The target is a bacterial DUF4258 domain-containing protein.

Target sequence: MRHKWLPATLAGIRELAAQRKVRFTPKALQALAALDLGLDQEDACGVLLDLAPGDLVKRRVSRKTGEWMYVFEPTVAGTVIYVKMVLRDDCVVISFHDEGGEGDESD

Starting nanobody, numbered sequentially along the chain: QVQLQESGGGLVQPGGSLRLSCAASGSVSSIRSMGWYRQPPGKQREWVATILLSGFKLYADSVKGRFAISRDNAKNTVYLQMNDLKPEDTAVYYCNARLDYGESWGQGTQVTVSS

Predicted complex (target, then binder):
Amino acid sequence: MRHKWLPATLAGIRELAAQRKVRFTPKALQALAALDLGLDQEDACGVLLDLAPGDLVKRRVSRKTGEWMYVFEPTVAGTVIYVKMVLRDDCVVISFHDEGGEGDESD
Amino acid sequence: QVQLQESGGGLVQPGGSLRLSCAASGSVSSIRSMGWYRQPPGKQREWVATILLSGFKLYADSVKGRFAISRDNAKNTVYLQMNDLKPEDTAVYYCNARLDYGESWGQGTQVTVSS
Repeated sequence: MRHKWLPATLAGIRELAAQRKVRFTPKALQALAALDLGLDQEDACGVLLDLAPGDLVKRRVSRKTGEWMYVFEPTVAGTVIYVKMVLRDDCVVISFHDEGGEGDESD
Repeated sequence: QVQLQESGGGLVQPGGSLRLSCAASGSVSSIRSMGWYRQPPGKQREWVATILLSGFKLYADSVKGRFAISRDNAKNTVYLQMNDLKPEDTAVYYCNARLDYGESWGQGTQVTVSS
């Protein structure tokens, strides 16, 4: 275990995903479709359910909202996927793209 | 540590079927997903199928409709049912487990599809 905060954060992500309290920004929906993996939003919830602690890249504070943004890079369908989210009453997926995508630094 | 043992490979005619098995042992509670990769002769290893801890299943386009991945949680074993096999399916098939940290690979099992 590399970060003491991570187990609780992962449990929170998994709980929200299990309850289907996950929403995607319009940009994240477009990126999900562009992956060409045949994944819909339900499938992406499955990816969130199975995030591992070793998938963590970083967390950082949004300059605009002051809330934590979490970045993971799980391997899905043989492809490393960049996933960025914030946790509110739901899990808001801001980014869901492969290496060719942009957006993790635009915040 | 997680150890993976594949079985079920062999020689089969085009149109035939095989079922691969991958038994996991060791620290199996750390497994997040399991899947199959294959390495055709002279080519790079390529992804075939994955089953997530949630039970969701993913397949490469080249095998959709012909291959089916499944899991028996009581046995910590994942299966790959391969139907309507074609010569291009000839490869060494590797079991893979994605863990909380890192991953584990099996030794591989040869599948040969030939007349």

The structures and binding effects described here were all computed, so they are plausible estimates rather than measurements.

The first mutant carried R32K in the binder's CDR1, where arginine had hydrogen-bonded to the backbone of target L49, rested on A52 and sat near the like-charged R14. It was inferior to the starting design by the score. Binder L58 picked up a contact with target L39, but the lysine lost the hydrogen bond while keeping the charge repulsion, probably a poor trade.

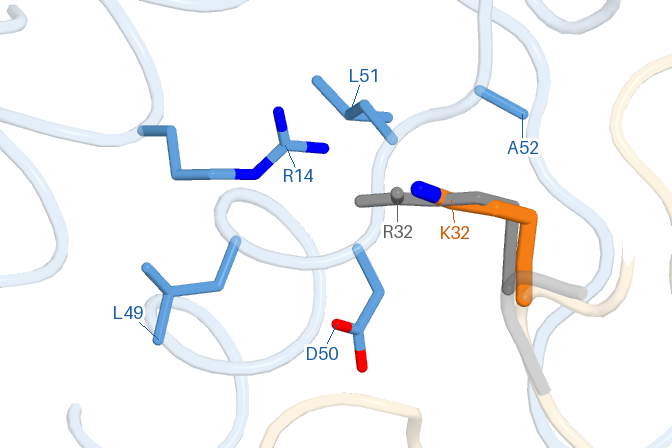
R32K near target R14, L49 and A52, with the old side chain gray, the new one orange and target residues blue. Here and below, any dashes link polar atoms that lie close in one sampled model; some don't hold up in repeat predictions, and the text doesn't count them.

In CDR2, S54G removed a serine that lay against target L49 and made a backbone hydrogen bond to D50. The swap was predicted to be neutral, and the starting design remained the incumbent. Glycine only grazed D50, suggesting that the serine's contacts were dispensable.

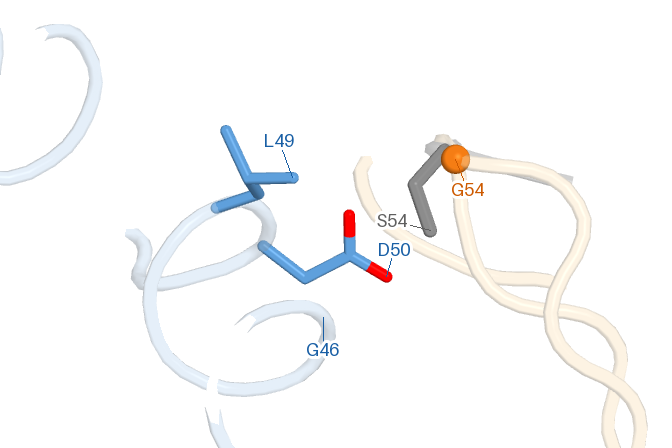
S54G beside target G46, L49 and D50.

L52F and S54A came together, replacing that serine and a CDR2 leucine that leaned on target D50. This mutant was superior by the score and became the incumbent. F52 still covered D50, while A54 just brushed target L49. Binder R98 gained a salt bridge to D50 and binder L58 reached target L39, although binder L53 lost its backbone hydrogen bond to D50. Neither swap could be credited separately.

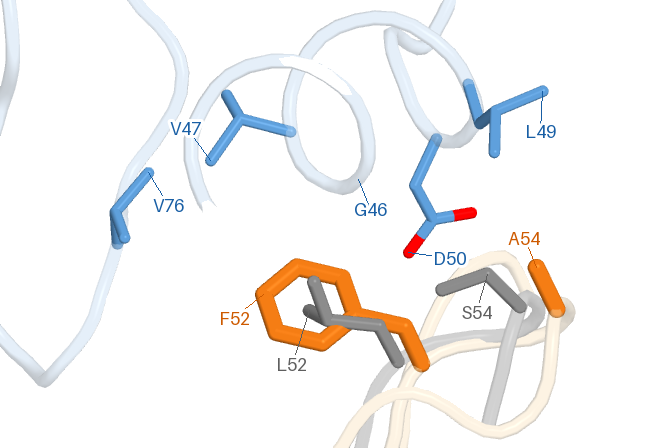
L52F and S54A with target G46, V47, L49 and D50.

L53M changed a CDR2 leucine that now scarcely met target D50. The score left it about level with the incumbent, which stayed. Methionine packed against D50 and restored the backbone hydrogen bond, but binder R32 lost its bond to target L49 and binder R98 its salt bridge to D50. Gains and losses may have cancelled.

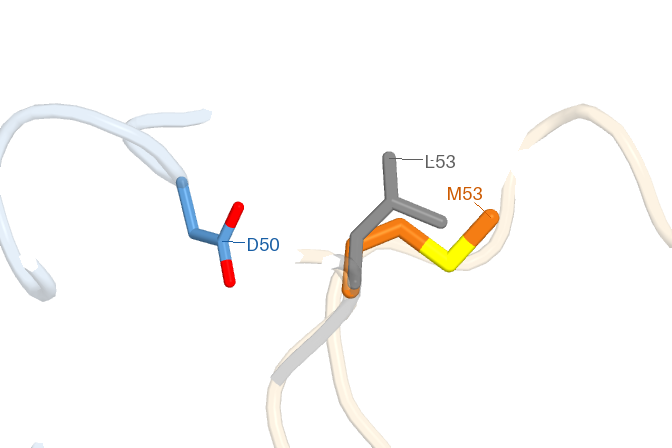
L53M next to target D50.

In CDR3, D100R replaced an aspartate that rested on target P53 and shared a backbone-to-backbone hydrogen bond with G54. The prediction was strongly deleterious. No reliable binding mode emerged, perhaps because a long, positive side chain did not suit this close approach between backbones.

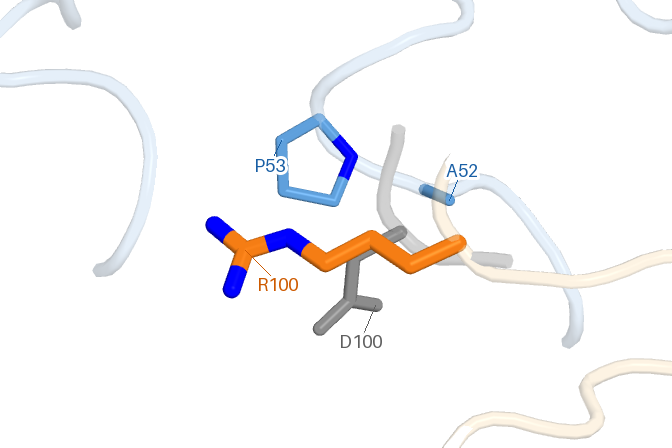
D100R near target A52 and P53.

F52R put a positive charge where the binder's phenylalanine lay over target D50. It was far inferior by the score. Arginine touched target V47 and formed a salt bridge with D50, while binder R98 lost its own. The new pair may merely have displaced the old one, at the cost of confining a long, charged side chain.

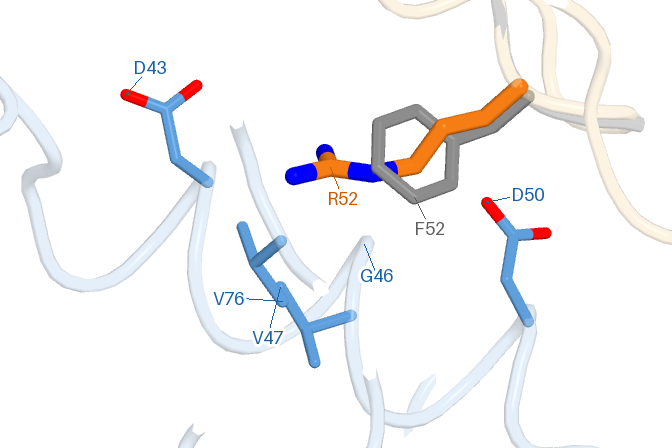
F52R among target D43, V47 and D50.

Another mutant combined L58F, at a CDR2 leucine touching target L39, with L99V, at a CDR3 leucine that skimmed target A52. Together they were predicted to be highly deleterious. The complex could not be modelled with confidence, and this mutant alone could not show which swap was responsible.

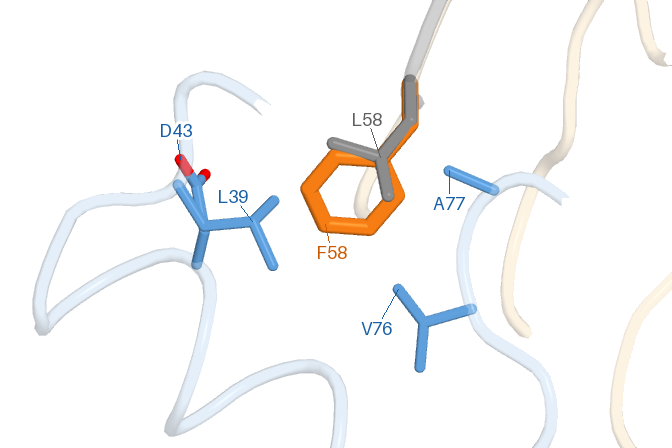
L58F near target L39, D43, V76 and A77.

D100S placed a small, neutral polar residue at the binder's contact with target P53 and G54. The incumbent was superior by the score. Serine kept both the packing and the backbone hydrogen bond, so the contacts did not explain the decline. Aspartate might be better at holding the loop in shape.

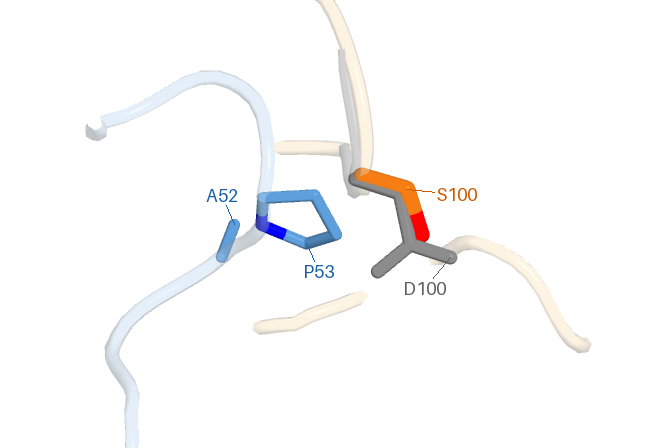
D100S beside target A52 and P53.

F52Q exchanged the ring over target D50 for a flexible amide. This swap was predicted to be deleterious. Glutamine still met D50, leaving no obvious cause, though ordering its long side chain may have carried a cost.

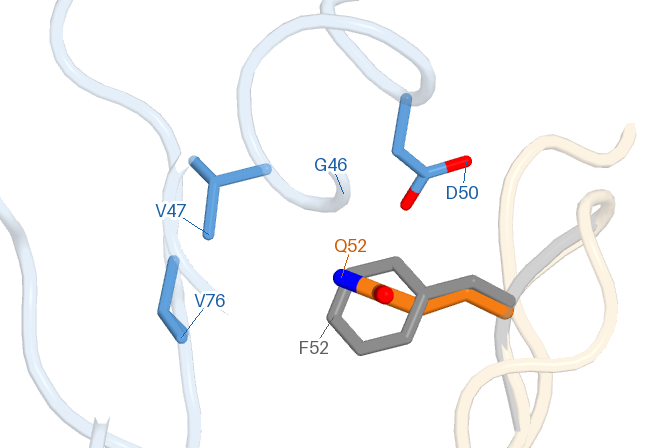
F52Q with target G46, V47, D50 and V76.

With D100L, the binder's aspartate at target P53 and G54 gave way to a hydrophobic residue of similar size. The mutant proved greatly inferior by the score. Its placement on the target was uncertain, suggesting that shape without polarity was not enough here.

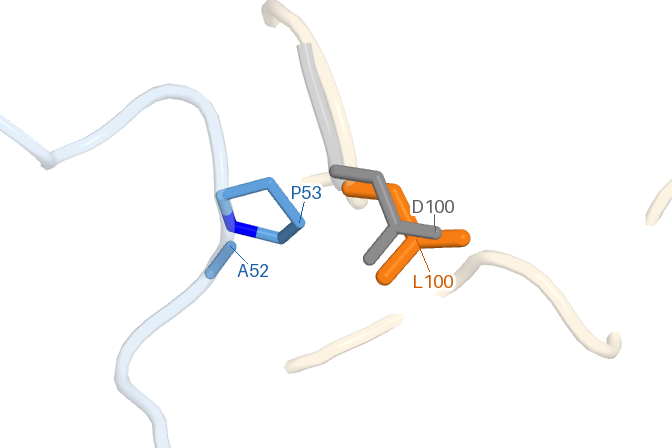
D100L near target A52 and P53.

Y101Q removed a CDR3 tyrosine that spread across target R2, P53 and G54. A large deleterious effect was predicted. The model found no convincing complex, plausibly because glutamine could not replace a broad ring lying against proline and glycine.

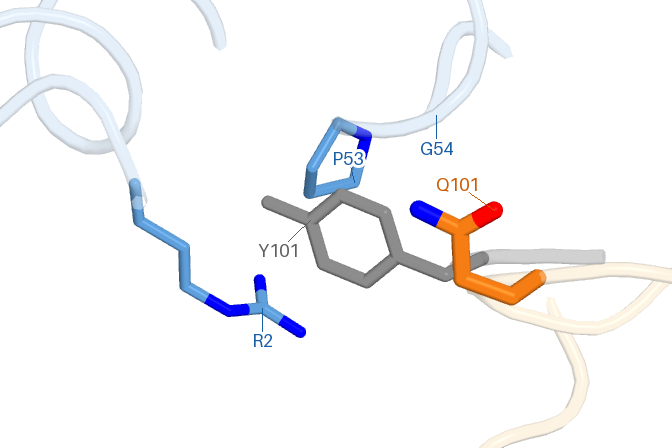
Y101Q facing target R2, P53 and G54.

F52N substituted a short amide for the phenylalanine on target D50. It was predicted to be neutral and was not carried forward. Asparagine kept the contact, so a ring was apparently unnecessary. Since glutamine and arginine had fared worse, limited reach or flexibility may have mattered more than hydrophobicity.

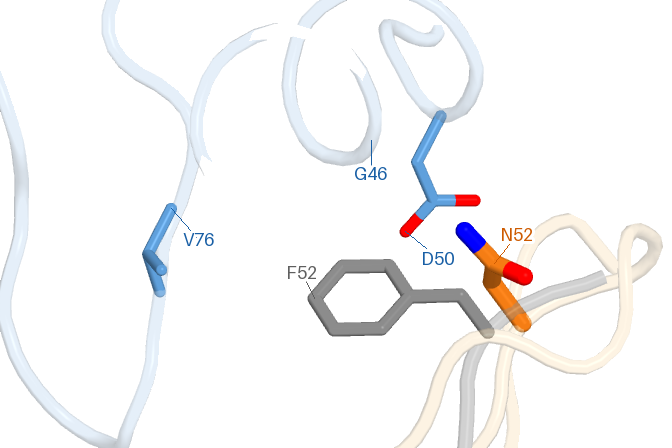
F52N with target G46, D50 and V76.

D100A trimmed the binder residue at target P53 and G54 to a methyl group. By the score, it was much inferior to the incumbent. No trustworthy pose remained, whereas serine had preserved one, which hinted that a small polar group supported this part of CDR3.

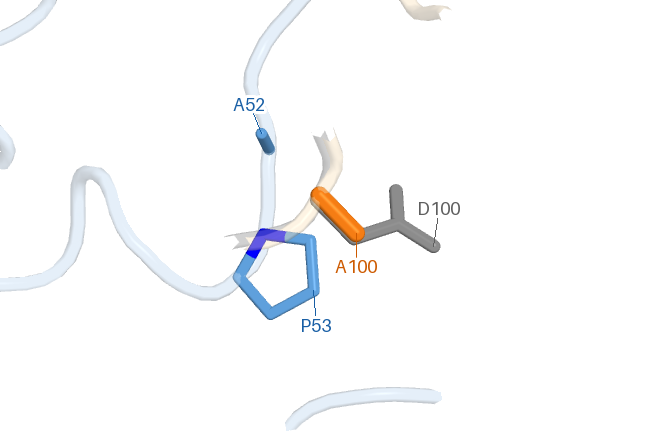
D100A beside target A52 and P53.

L58F was then tried alone, enlarging the leucine against target L39. The swap was predicted to be strongly deleterious. The ring touched both L39 and D43 of the target, and at target D50, binder L53 regained its hydrogen bond while binder R98 lost its salt bridge. The added bulk may have shifted the fit, and it could have accounted for the earlier result with L99V.

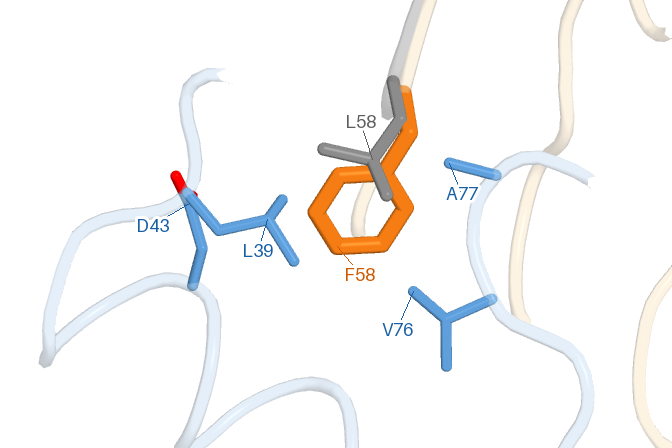
L58F with target L39, D43, V76 and A77.

R32K was repeated on the incumbent, where the arginine had a salt bridge to target D50 as well as its contacts with L49 and A52 and its proximity to R14. Lysine was again inferior by the score. It lost both polar interactions and stayed near R14, while framework W47 of the binder lost touch with target G78. Repulsion without compensating bonds was again the likely problem.

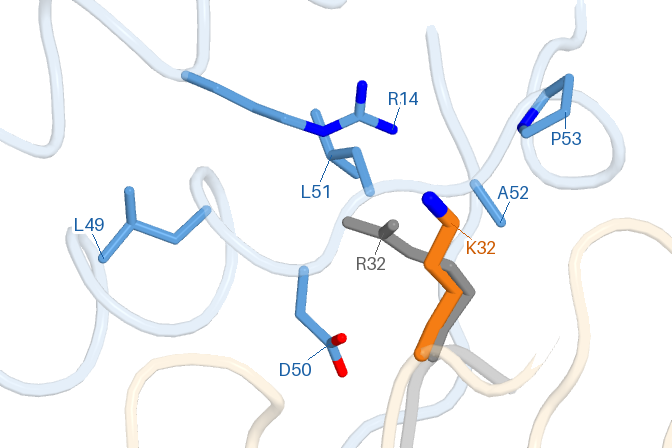
R32K among target R14, L49, D50 and A52.

D100M and Y101K together replaced the CDR3 pair that covered target R2, P53 and G54. The combination was predicted to be severely deleterious. It yielded no dependable pose. Both positions had already proved sensitive, and either swap might have sufficed.

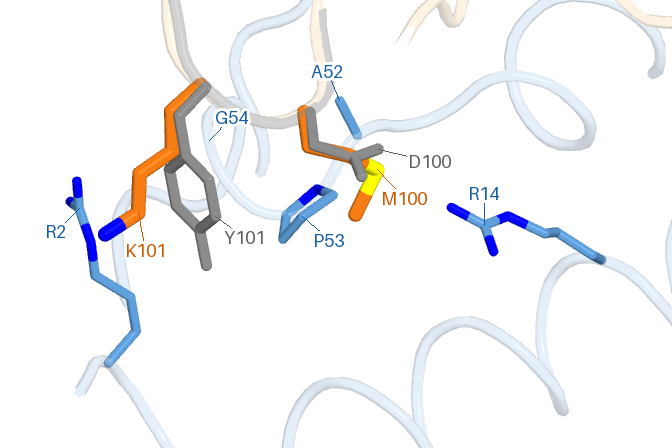
D100M and Y101K laid onto the earlier design's pose, near target R2, P53 and G54.

A54N, at an alanine in faint contact with target L49, was paired with Y101L, at the tyrosine on target R2, P53 and G54. The score placed this mutant as far inferior. Its binding mode was unresolved. Loss of the ring was a reasonable suspect given Y101Q, but the asparagine could not be excluded.

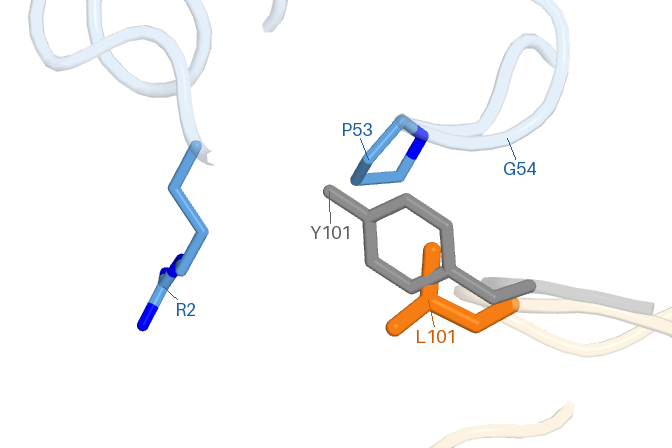
Y101L facing target R2, P53 and G54.

F56R replaced a CDR2 phenylalanine that lay against target D43. The swap was predicted to be beneficial, and this mutant became the incumbent. Arginine formed salt bridges with target D40 and D43 and packed along E42 and D43, probably suiting this acidic patch better than a nonpolar ring. Binder L53 recovered its backbone bond to target D50. Binder R98 lost its salt bridge there, so that loss was evidently tolerable.

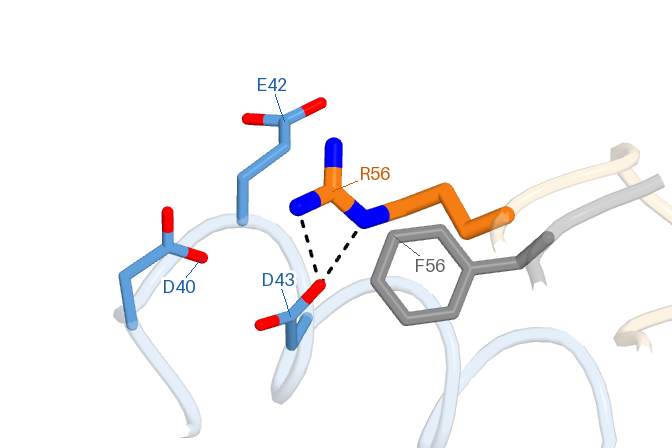
F56R with target D40, E42 and D43.

R32Y put a tyrosine in place of the arginine that bonded to the backbone of target L49, rested on A52 and sat near R14. It was superior by the score and took over as the incumbent. Tyrosine hydrogen-bonded to R14 and lay across target D50, L51, A52 and P53. Binder S33 gained hydrogen bonds to D50, and binder R98 regained its salt bridge to it. Unlike lysine, tyrosine removed the like charge and added packing surface, which probably explained the gain.

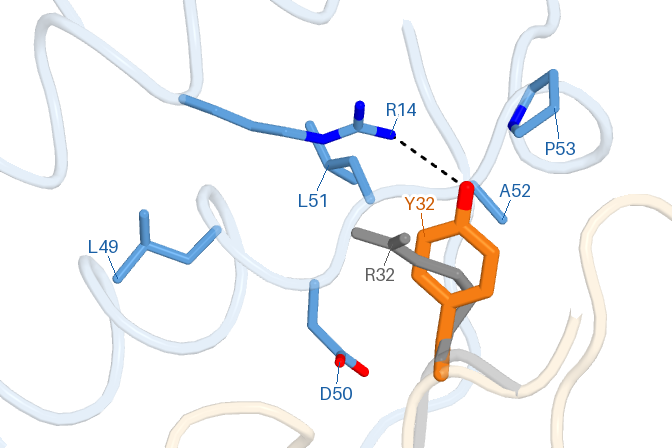
R32Y among target R14, D50, L51, A52 and P53.

The best design carried R32Y, L52F, S54A and F56R. It was far superior to the start by the score, and its interface was predicted with confidence.

Final sequence: QVQLQESGGGLVQPGGSLRLSCAASGSVSSIYSMGWYRQPPGKQREWVATIFLAGRKLYADSVKGRFAISRDNAKNTVYLQMNDLKPEDTAVYYCNARLDYGESWGQGTQVTVSS

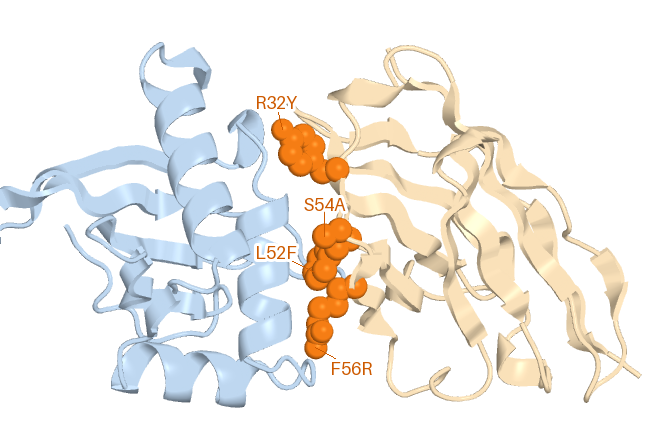
The final complex, with the target pale blue, the binder pale orange and side chains that differ from the start as orange spheres.

The predictions favored a binder organized around target D50, held by S33, the L53 backbone and R98, which also paired with target D55. On the flanks, they favored complementing the target's charges: arginine at binder position 56 for the acidic D40, E42 and D43, and an uncharged tyrosine at 32 to bond with R14 and cover D50 through P53. In CDR3 they preferred aspartate at 100 and the ring of Y101 against target P53 and G54. Binder position 52 accepted phenylalanine or asparagine, 54 tolerated small residues, and 58 suited leucine against target L39. Framework Y37 and W47 covered the target's A77–G78 loop, though they and R98 were never varied.

The choices the predictions disfavored were lysine at binder position 32, arginine or glutamine at 52, phenylalanine at 58, nonaromatic replacements at 101, and every replacement tried at 100, especially the nonpolar or positive ones.